Engineer: The target is a phage protein from Streptococcus.

Target sequence: MNKERAINLLDQLSSIIAGKEEEIGKEKTGKLQSALLVAKEDVASKEGVALESSLSRFVQIISKASLPGANLRFTDQERPVWEEFKALTEKAREDGQRGLHLTI

Starting minibinder: SETKRRTYEASDRLDVLFGQFDQAAKDGDDAKDQRVRGQIGRNPRVFLRLVKQAAEEEAAANA

Predicted starting complex, target first:
């Protein structure tokens, strides 16, 4: 995984989420910011399946906040940031699957 | 809706999977870790497909 790009995208997402407070409320905003902080720490410190699991958990948290009946929405300008981050996590999972096929 | 229900079911399966991964790491069980890895590669994709479908159905219903 390109960790520098992942951290940059997470910083952009943190800024985007900070702007959503009126839409989703202070409590939800705080929970999402905490999830963003954990994701950044894990990109810096974790590798392999541990990182894949952590980032998949993060993607689940954000995705659930955007389901029908929940209020998180990305504008057309913001959506590419979220989509690129999801693509990075998918690529990390695909690369990890290839590593499993290279058995000792 | 059915799609929303299926999305939460897929989310629950991810929660179980994440718990299994955490437990395998605590136990140092490499064989269990390897089994969970294949599921980590596939199950998030299923969940995300359902999230997208639920959003599309909501938009269509509100049109």
């Amino acid at each position: 995984m390109n960790k520098e790009r992942a951290i940059n995208l997470l910083d952009q997402l943190s800024s985007i989420i900070a702007g959503k407070e009126e839409e989703i409320g202070k409590e939800k905003t705080g929970k999402l910011q905490s999830a963003l902080l954990v994701a950044k720490e894990d990109v810096a410190s974790k590798e392999g399946v541990a990182l894949e699991s952590s980032l998949s958990r993060f993607v689940q948290i954000i995705s659930k906040a955007s389901l029908p009946g929940a209020n998180l929405r990305f504008t057309d300008q913001e959506r590419p940031v979220w989509e690129e981050f999801k693509a990075l996590t998918e690529k990390a999972r695909e690369d990890g699957q290839r590593g499993l096929h290279l058995t000792i | 809706s059915e799609t929303k229900r299926r999305t939460y079911e897929a989310s629950d399966r991810l929660d179980v999977l994440f718990g299994q991964f955490d437990q395998a790491a605590k136990d140092g069980d490499d064989a269990k870790d390897q089994r969970v890895r294949g599921q980590i590669g596939r199950n998030p994709r299923v969940f995300l497909r359902l999230v997208k479908q639920a959003a599309e159905e909501e938009a269509a219903a509100n049109a």

Analyst: All structures and binding outcomes here are computed rather than measured.

Engineer: Is E to W at binder position 58 beneficial for engaging the target?

Analyst: No, it is predicted to be strongly detrimental. In helix 2, E58 rests against target P68 and forms a salt bridge with R73. Tryptophan cannot keep that charge pair, but the candidate has no reliable placement, so the cause is uncertain.

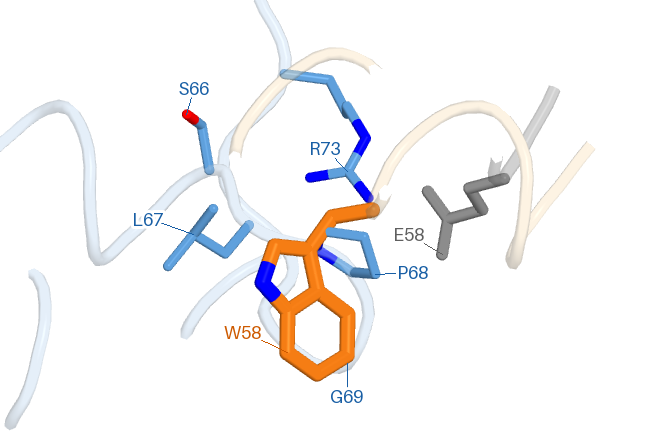
E to W at position 58, overlaid on the parent pose, with the old side chain gray, the new one orange, and target S66, L67, P68, G69 and R73 blue. Dashes in these pictures mark polar contacts in a single prediction; only those that persist from model to model count as bonds in the text.

Engineer: Rank S to N at position 11 against the parent sequence. Which binds more strongly?

Analyst: The parent, by a wide predicted margin. S11 in helix 1 hydrogen-bonds to target Q60 and lies against K64. The candidate's binding geometry is unclear; asparagine may be too long for this close fit.

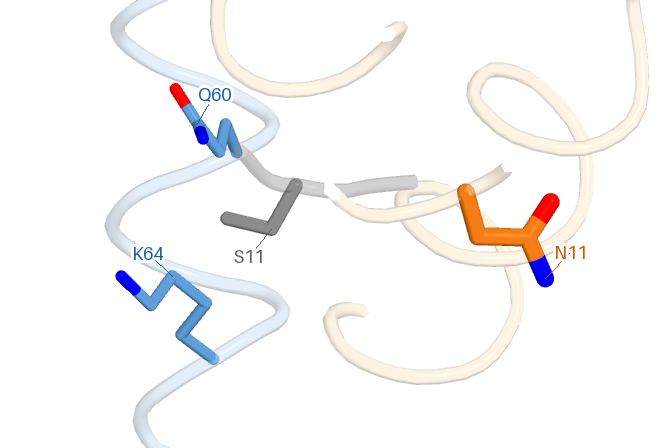
S to N at position 11, overlaid on the parent pose beside target Q60 and K64.

Engineer: If built, would L to F at position 14 beat the parent sequence?

Analyst: Probably not; it is expected to fall far short. L14 also leans on target Q60. No dependable complex emerges, perhaps because a rigid ring crowds that glutamine.

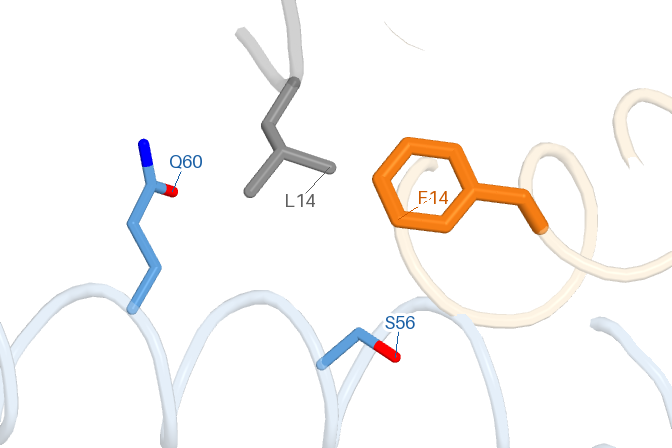
L to F at position 14, overlaid on the parent pose near target S56 and Q60.

Engineer: Does R to W at position 37 help?

Analyst: No, it is predicted to hurt. R37 in helix 2 lies against target V49 and L100. Those neighbors are hydrophobic, but a broad ring may fit less easily than flexible arginine. Its own contacts remain uncertain.

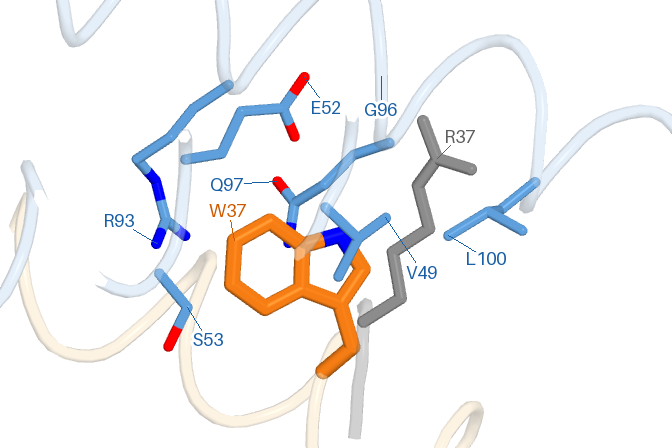
R to W at position 37, with target residues including V49, E52, R93 and L100.

Engineer: Which ranks higher, Q to V at position 34 or the parent sequence?

Analyst: The parent is modelled as much stronger. Q34 in helix 2 has no consistent target contact, and the candidate cannot be placed reliably, so contacts do not explain the loss.

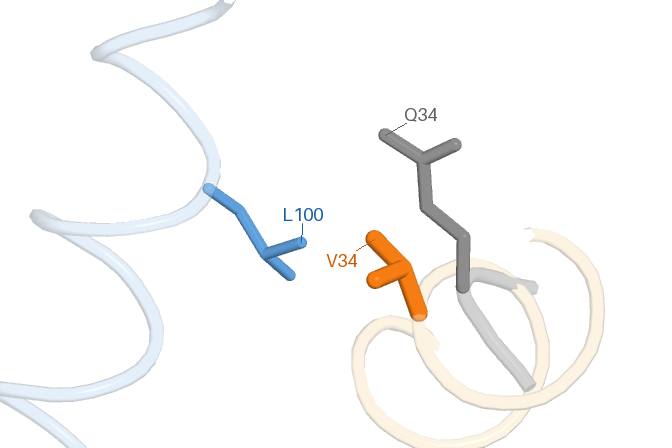
Q to V at position 34, overlaid on the parent pose near target L100.

Engineer: Would a candidate with G to F at position 38 outperform the parent sequence?

Analyst: Probably not; predicted binding drops sharply. G38 only grazes target Q97 and L100. The new arrangement is unresolved, but there may be no room for a ring where glycine sits.

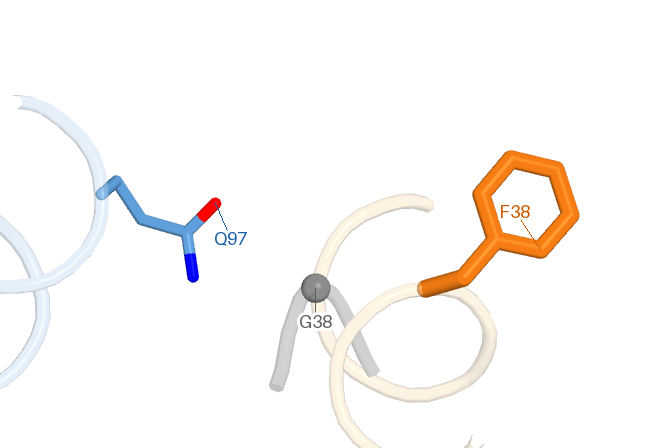
G to F at position 38, overlaid on the parent pose beside target Q97.

Engineer: Can A to Q at position 54 be regarded as beneficial?

Analyst: No, it is computed to be detrimental. A54, late in helix 2, sets its methyl group against target P68. A longer, polar side chain may spoil that close approach, though no trustworthy pose shows it.

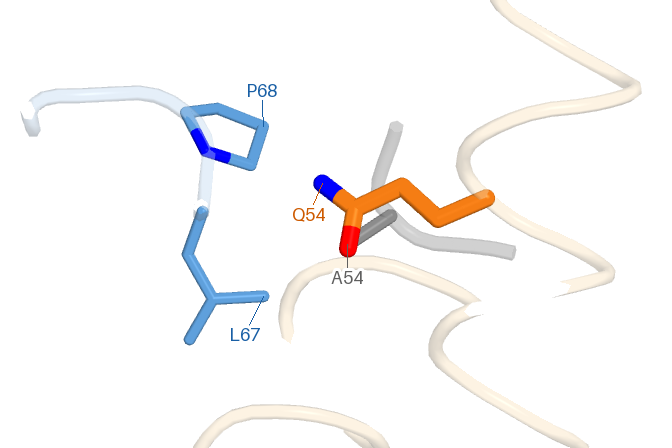
A to Q at position 54, with target L67 and P68.

Engineer: How does R to N at position 37 rank against the parent sequence?

Analyst: The candidate is predicted to be stronger and becomes the parent. N37 keeps the contact with target V49, gives up L100, and hydrogen-bonds to E52 and R93, with a backbone hydrogen bond to R93 as well. A short amide that both donates and accepts seems to suit these oppositely charged residues. The gain comes despite binder I40 loosening from target S53, and binder P44 from R93.

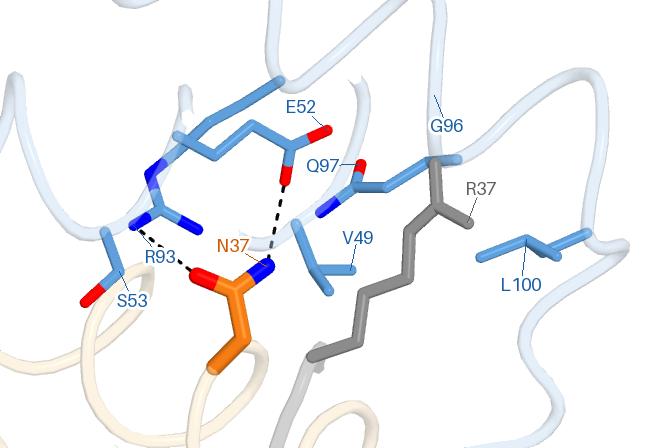
R to N at position 37, with target residues including V49, E52, R93 and L100.

Engineer: Assuming I to S at position 40 were built, would it beat this parent?

Analyst: Probably not; it is expected to be far weaker, with no clear docking position. I40 now only brushes target S53, S56 and R93, so contacts explain little. Its hydrophobic bulk may support the binder's fold.

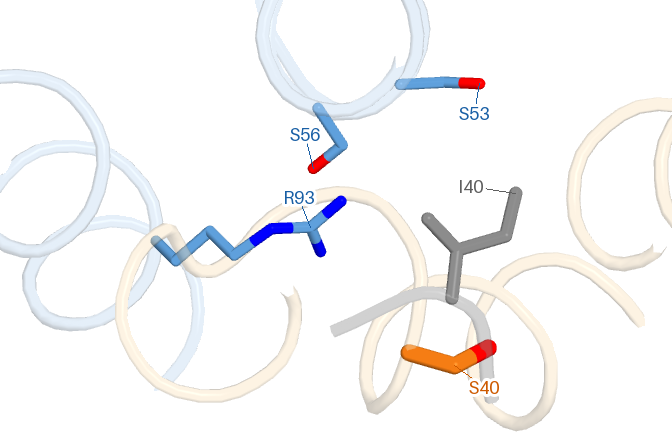
I to S at position 40, overlaid on the parent pose near target S53, S56 and R93.

Engineer: Is N to Y at position 37 beneficial?

Analyst: No, the predicted loss is large. Tyrosine lies against target V49, E52, Q97 and L100, but the hydrogen bonds to E52 and R93 disappear. Broader packing apparently cannot replace them.

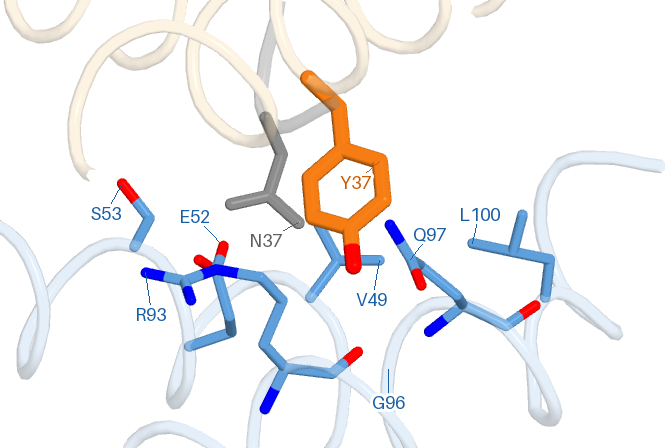
N to Y at position 37, with target residues including V49, E52, R93, Q97 and L100.

Engineer: Which binds more strongly, N to A at position 37 or the parent sequence?

Analyst: The parent, by far, in the predictions. The candidate's placement is uncertain, but a methyl group cannot hydrogen-bond to target E52 or R93. This suggests that asparagine offers more than small size.

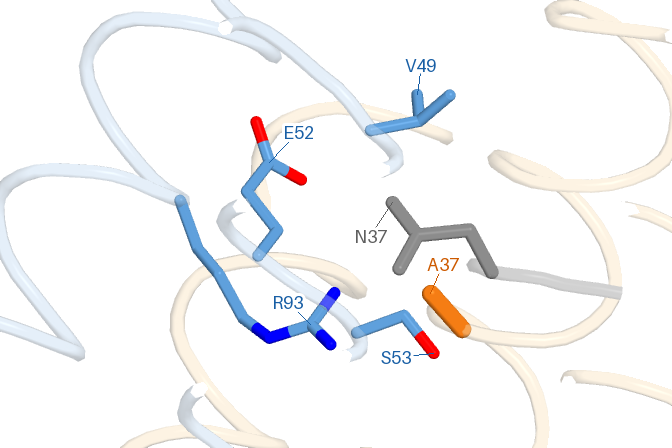
N to A at position 37, overlaid on the parent pose near target V49, E52, S53 and R93.

Engineer: Would F to S at position 21 beat the parent sequence?

Analyst: Probably not; it is expected to fall short. F21 in helix 1 covers target V49, A50 and S53, whereas serine makes no lasting contact. Binder G41 gains a backbone hydrogen bond to target R93, but binder N37 loses its bonds to E52 and R93. The ring may help hold that region in register.

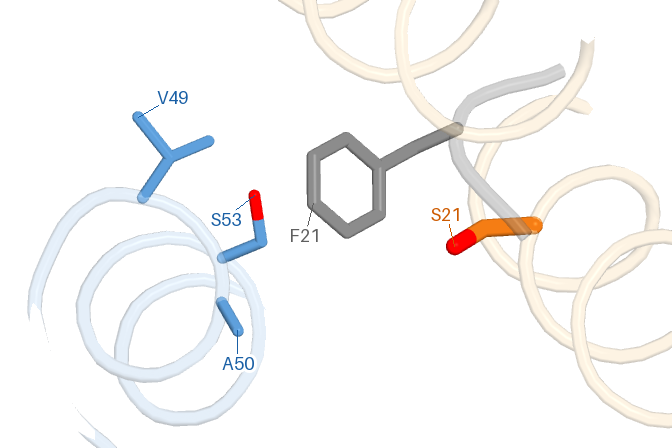
F to S at position 21, with target V49, A50 and S53.

Engineer: Does D to V at position 33 benefit binding?

Analyst: Yes, it is predicted to help, and it joins N37 in the parent sequence. D33 in helix 2 has no persistent target contact, while valine lightly touches target V49. A nonpolar neighbor may suit V49 better than a charge, though so faint a contact is thin evidence.

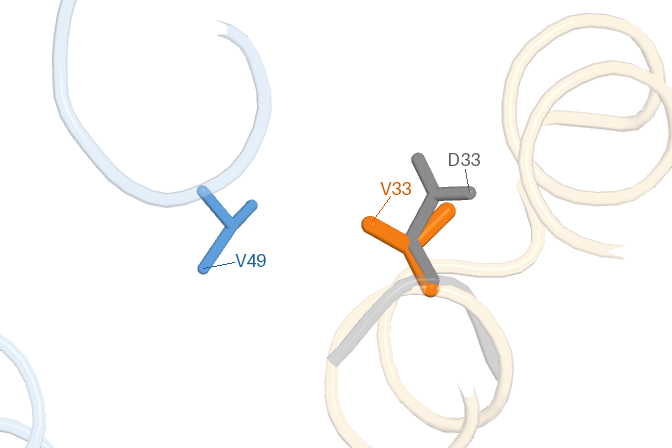
D to V at position 33, with target V49.

Engineer: Rank F to H at position 18 against the parent sequence.

Analyst: The parent is modelled as stronger. Both rings lie against target S56 and R57, and H18 adds a backbone hydrogen bond to R57. The contacts do not explain the loss; the smaller, more polar ring may cover this surface less well.

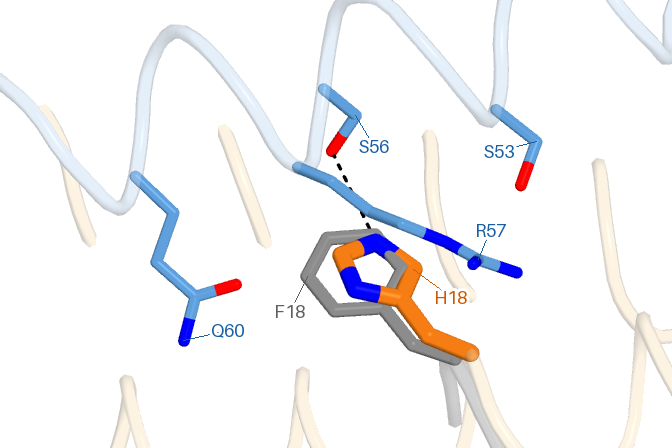
F to H at position 18, with target S53, S56, R57 and Q60.

Engineer: If built, would V to H at position 51 outperform the parent sequence?

Analyst: Probably not; its computed binding is much weaker. Histidine keeps valine's contacts with target S63 and L67 and adds hydrogen bonds to S66 and the S63 backbone. However, binder Y8 loses its packing against target K64, so the bulkier residue may shift the neighboring helix.

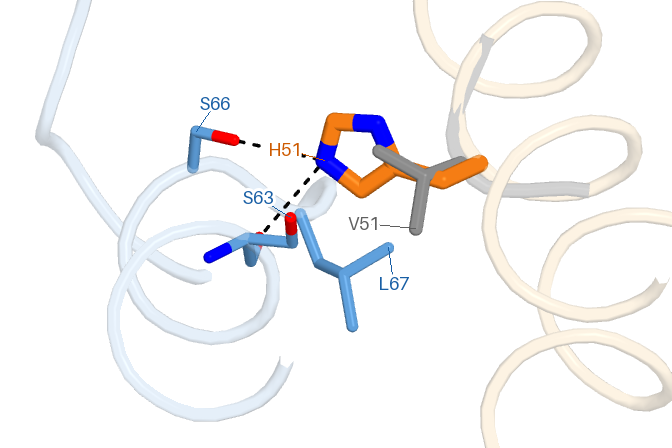
V to H at position 51, with target S63, S66 and L67.

Engineer: Is F to L at position 47 beneficial?

Analyst: No, it is predicted to be very harmful. F47 in helix 2 spans target Q60, S63 and K64. Leucine no longer reaches K64, and binder K4 stops resting against target P68. The ring's full reach seems to matter.

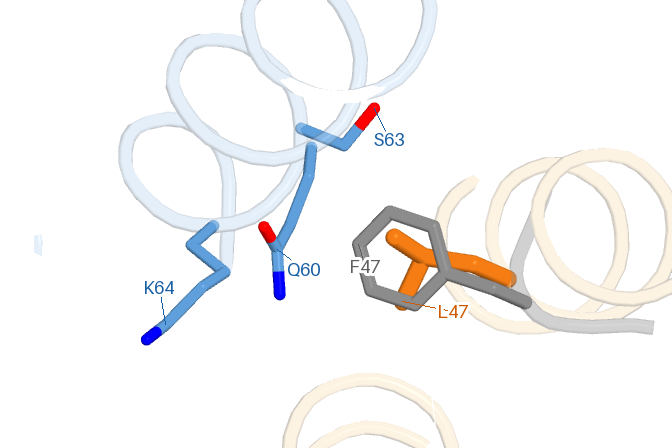
F to L at position 47, with target Q60, S63 and K64.

Engineer: Which is stronger, P to S at position 44 or the parent sequence?

Analyst: The candidate, by a large predicted margin, so it becomes the parent. Both residues merely skim target S56, leaving the gain unexplained by contacts. Proline lacks the backbone NH used in helical hydrogen bonding, so replacing it may relieve strain in helix 2.

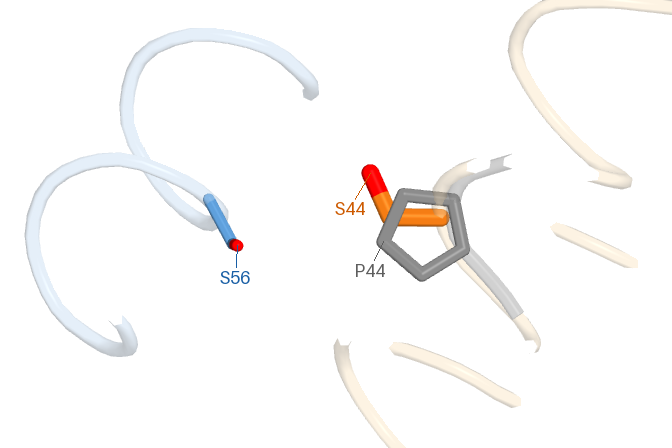
P to S at position 44, with target S56.

Engineer: Would E to W at position 58, made on this parent, beat it?

Analyst: Probably not; they are predicted to be about even, so E58 stays. Tryptophan keeps the contact with target P68 and loses the R73 salt bridge. Since the same change badly hurts the starting design, the improved binder may depend less on that bridge.

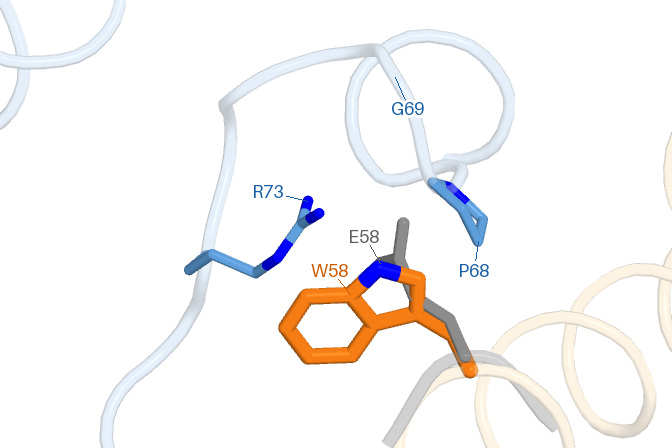
E to W at position 58, with target P68, G69 and R73.

Engineer: Which design is best overall?

Analyst: The one combining D to V at position 33, R to N at position 37 and P to S at position 44. It is predicted to bind far better than the start, with a confidently modelled interface.

Its sequence: SETKRRTYEASDRLDVLFGQFDQAAKDGDDAKVQRVNGQIGRNSRVFLRLVKQAAEEEAAANA

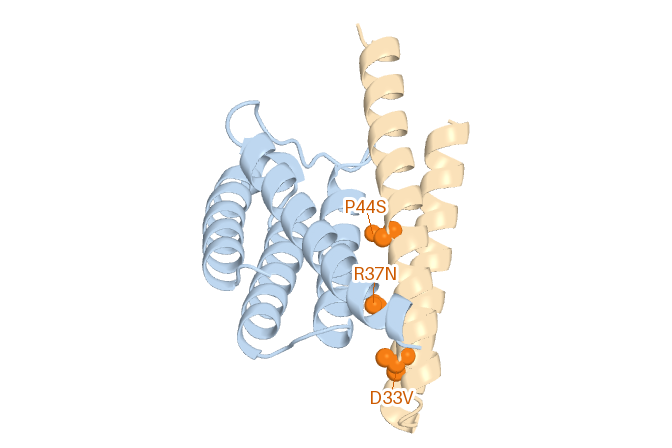
The final complex, with the target pale blue, the binder pale orange, and the changed side chains V33, N37 and S44 as orange spheres.

Engineer: What does this target want from a binder?

Analyst: The predictions favor phenylalanines along the target's helical face: binder F21 over V49, A50 and S53, F18 over S56 and R57, and F47 across Q60, S63 and K64. They favor compact side chains where the fit looks close, with binder S11 and L14 at target Q60, V51 at S63 and L67, and A54 at the loop residue P68.

At binder position 37 they prefer a short amide linking target E52 and R93, along with valine at 33 and serine over proline at 44. Binder D22, R45 and E58 form modelled salt bridges with target R57, E90 and R73, respectively, though only E58 is varied here and its importance depends on the background.

The predictions argue against extra bulk at binder positions 11, 14, 38, 51 and 54, aromatic rings or alanine at 37, and shrinking the interface phenylalanines. They also favor keeping Q34 and I40, despite their sparse contacts with the target.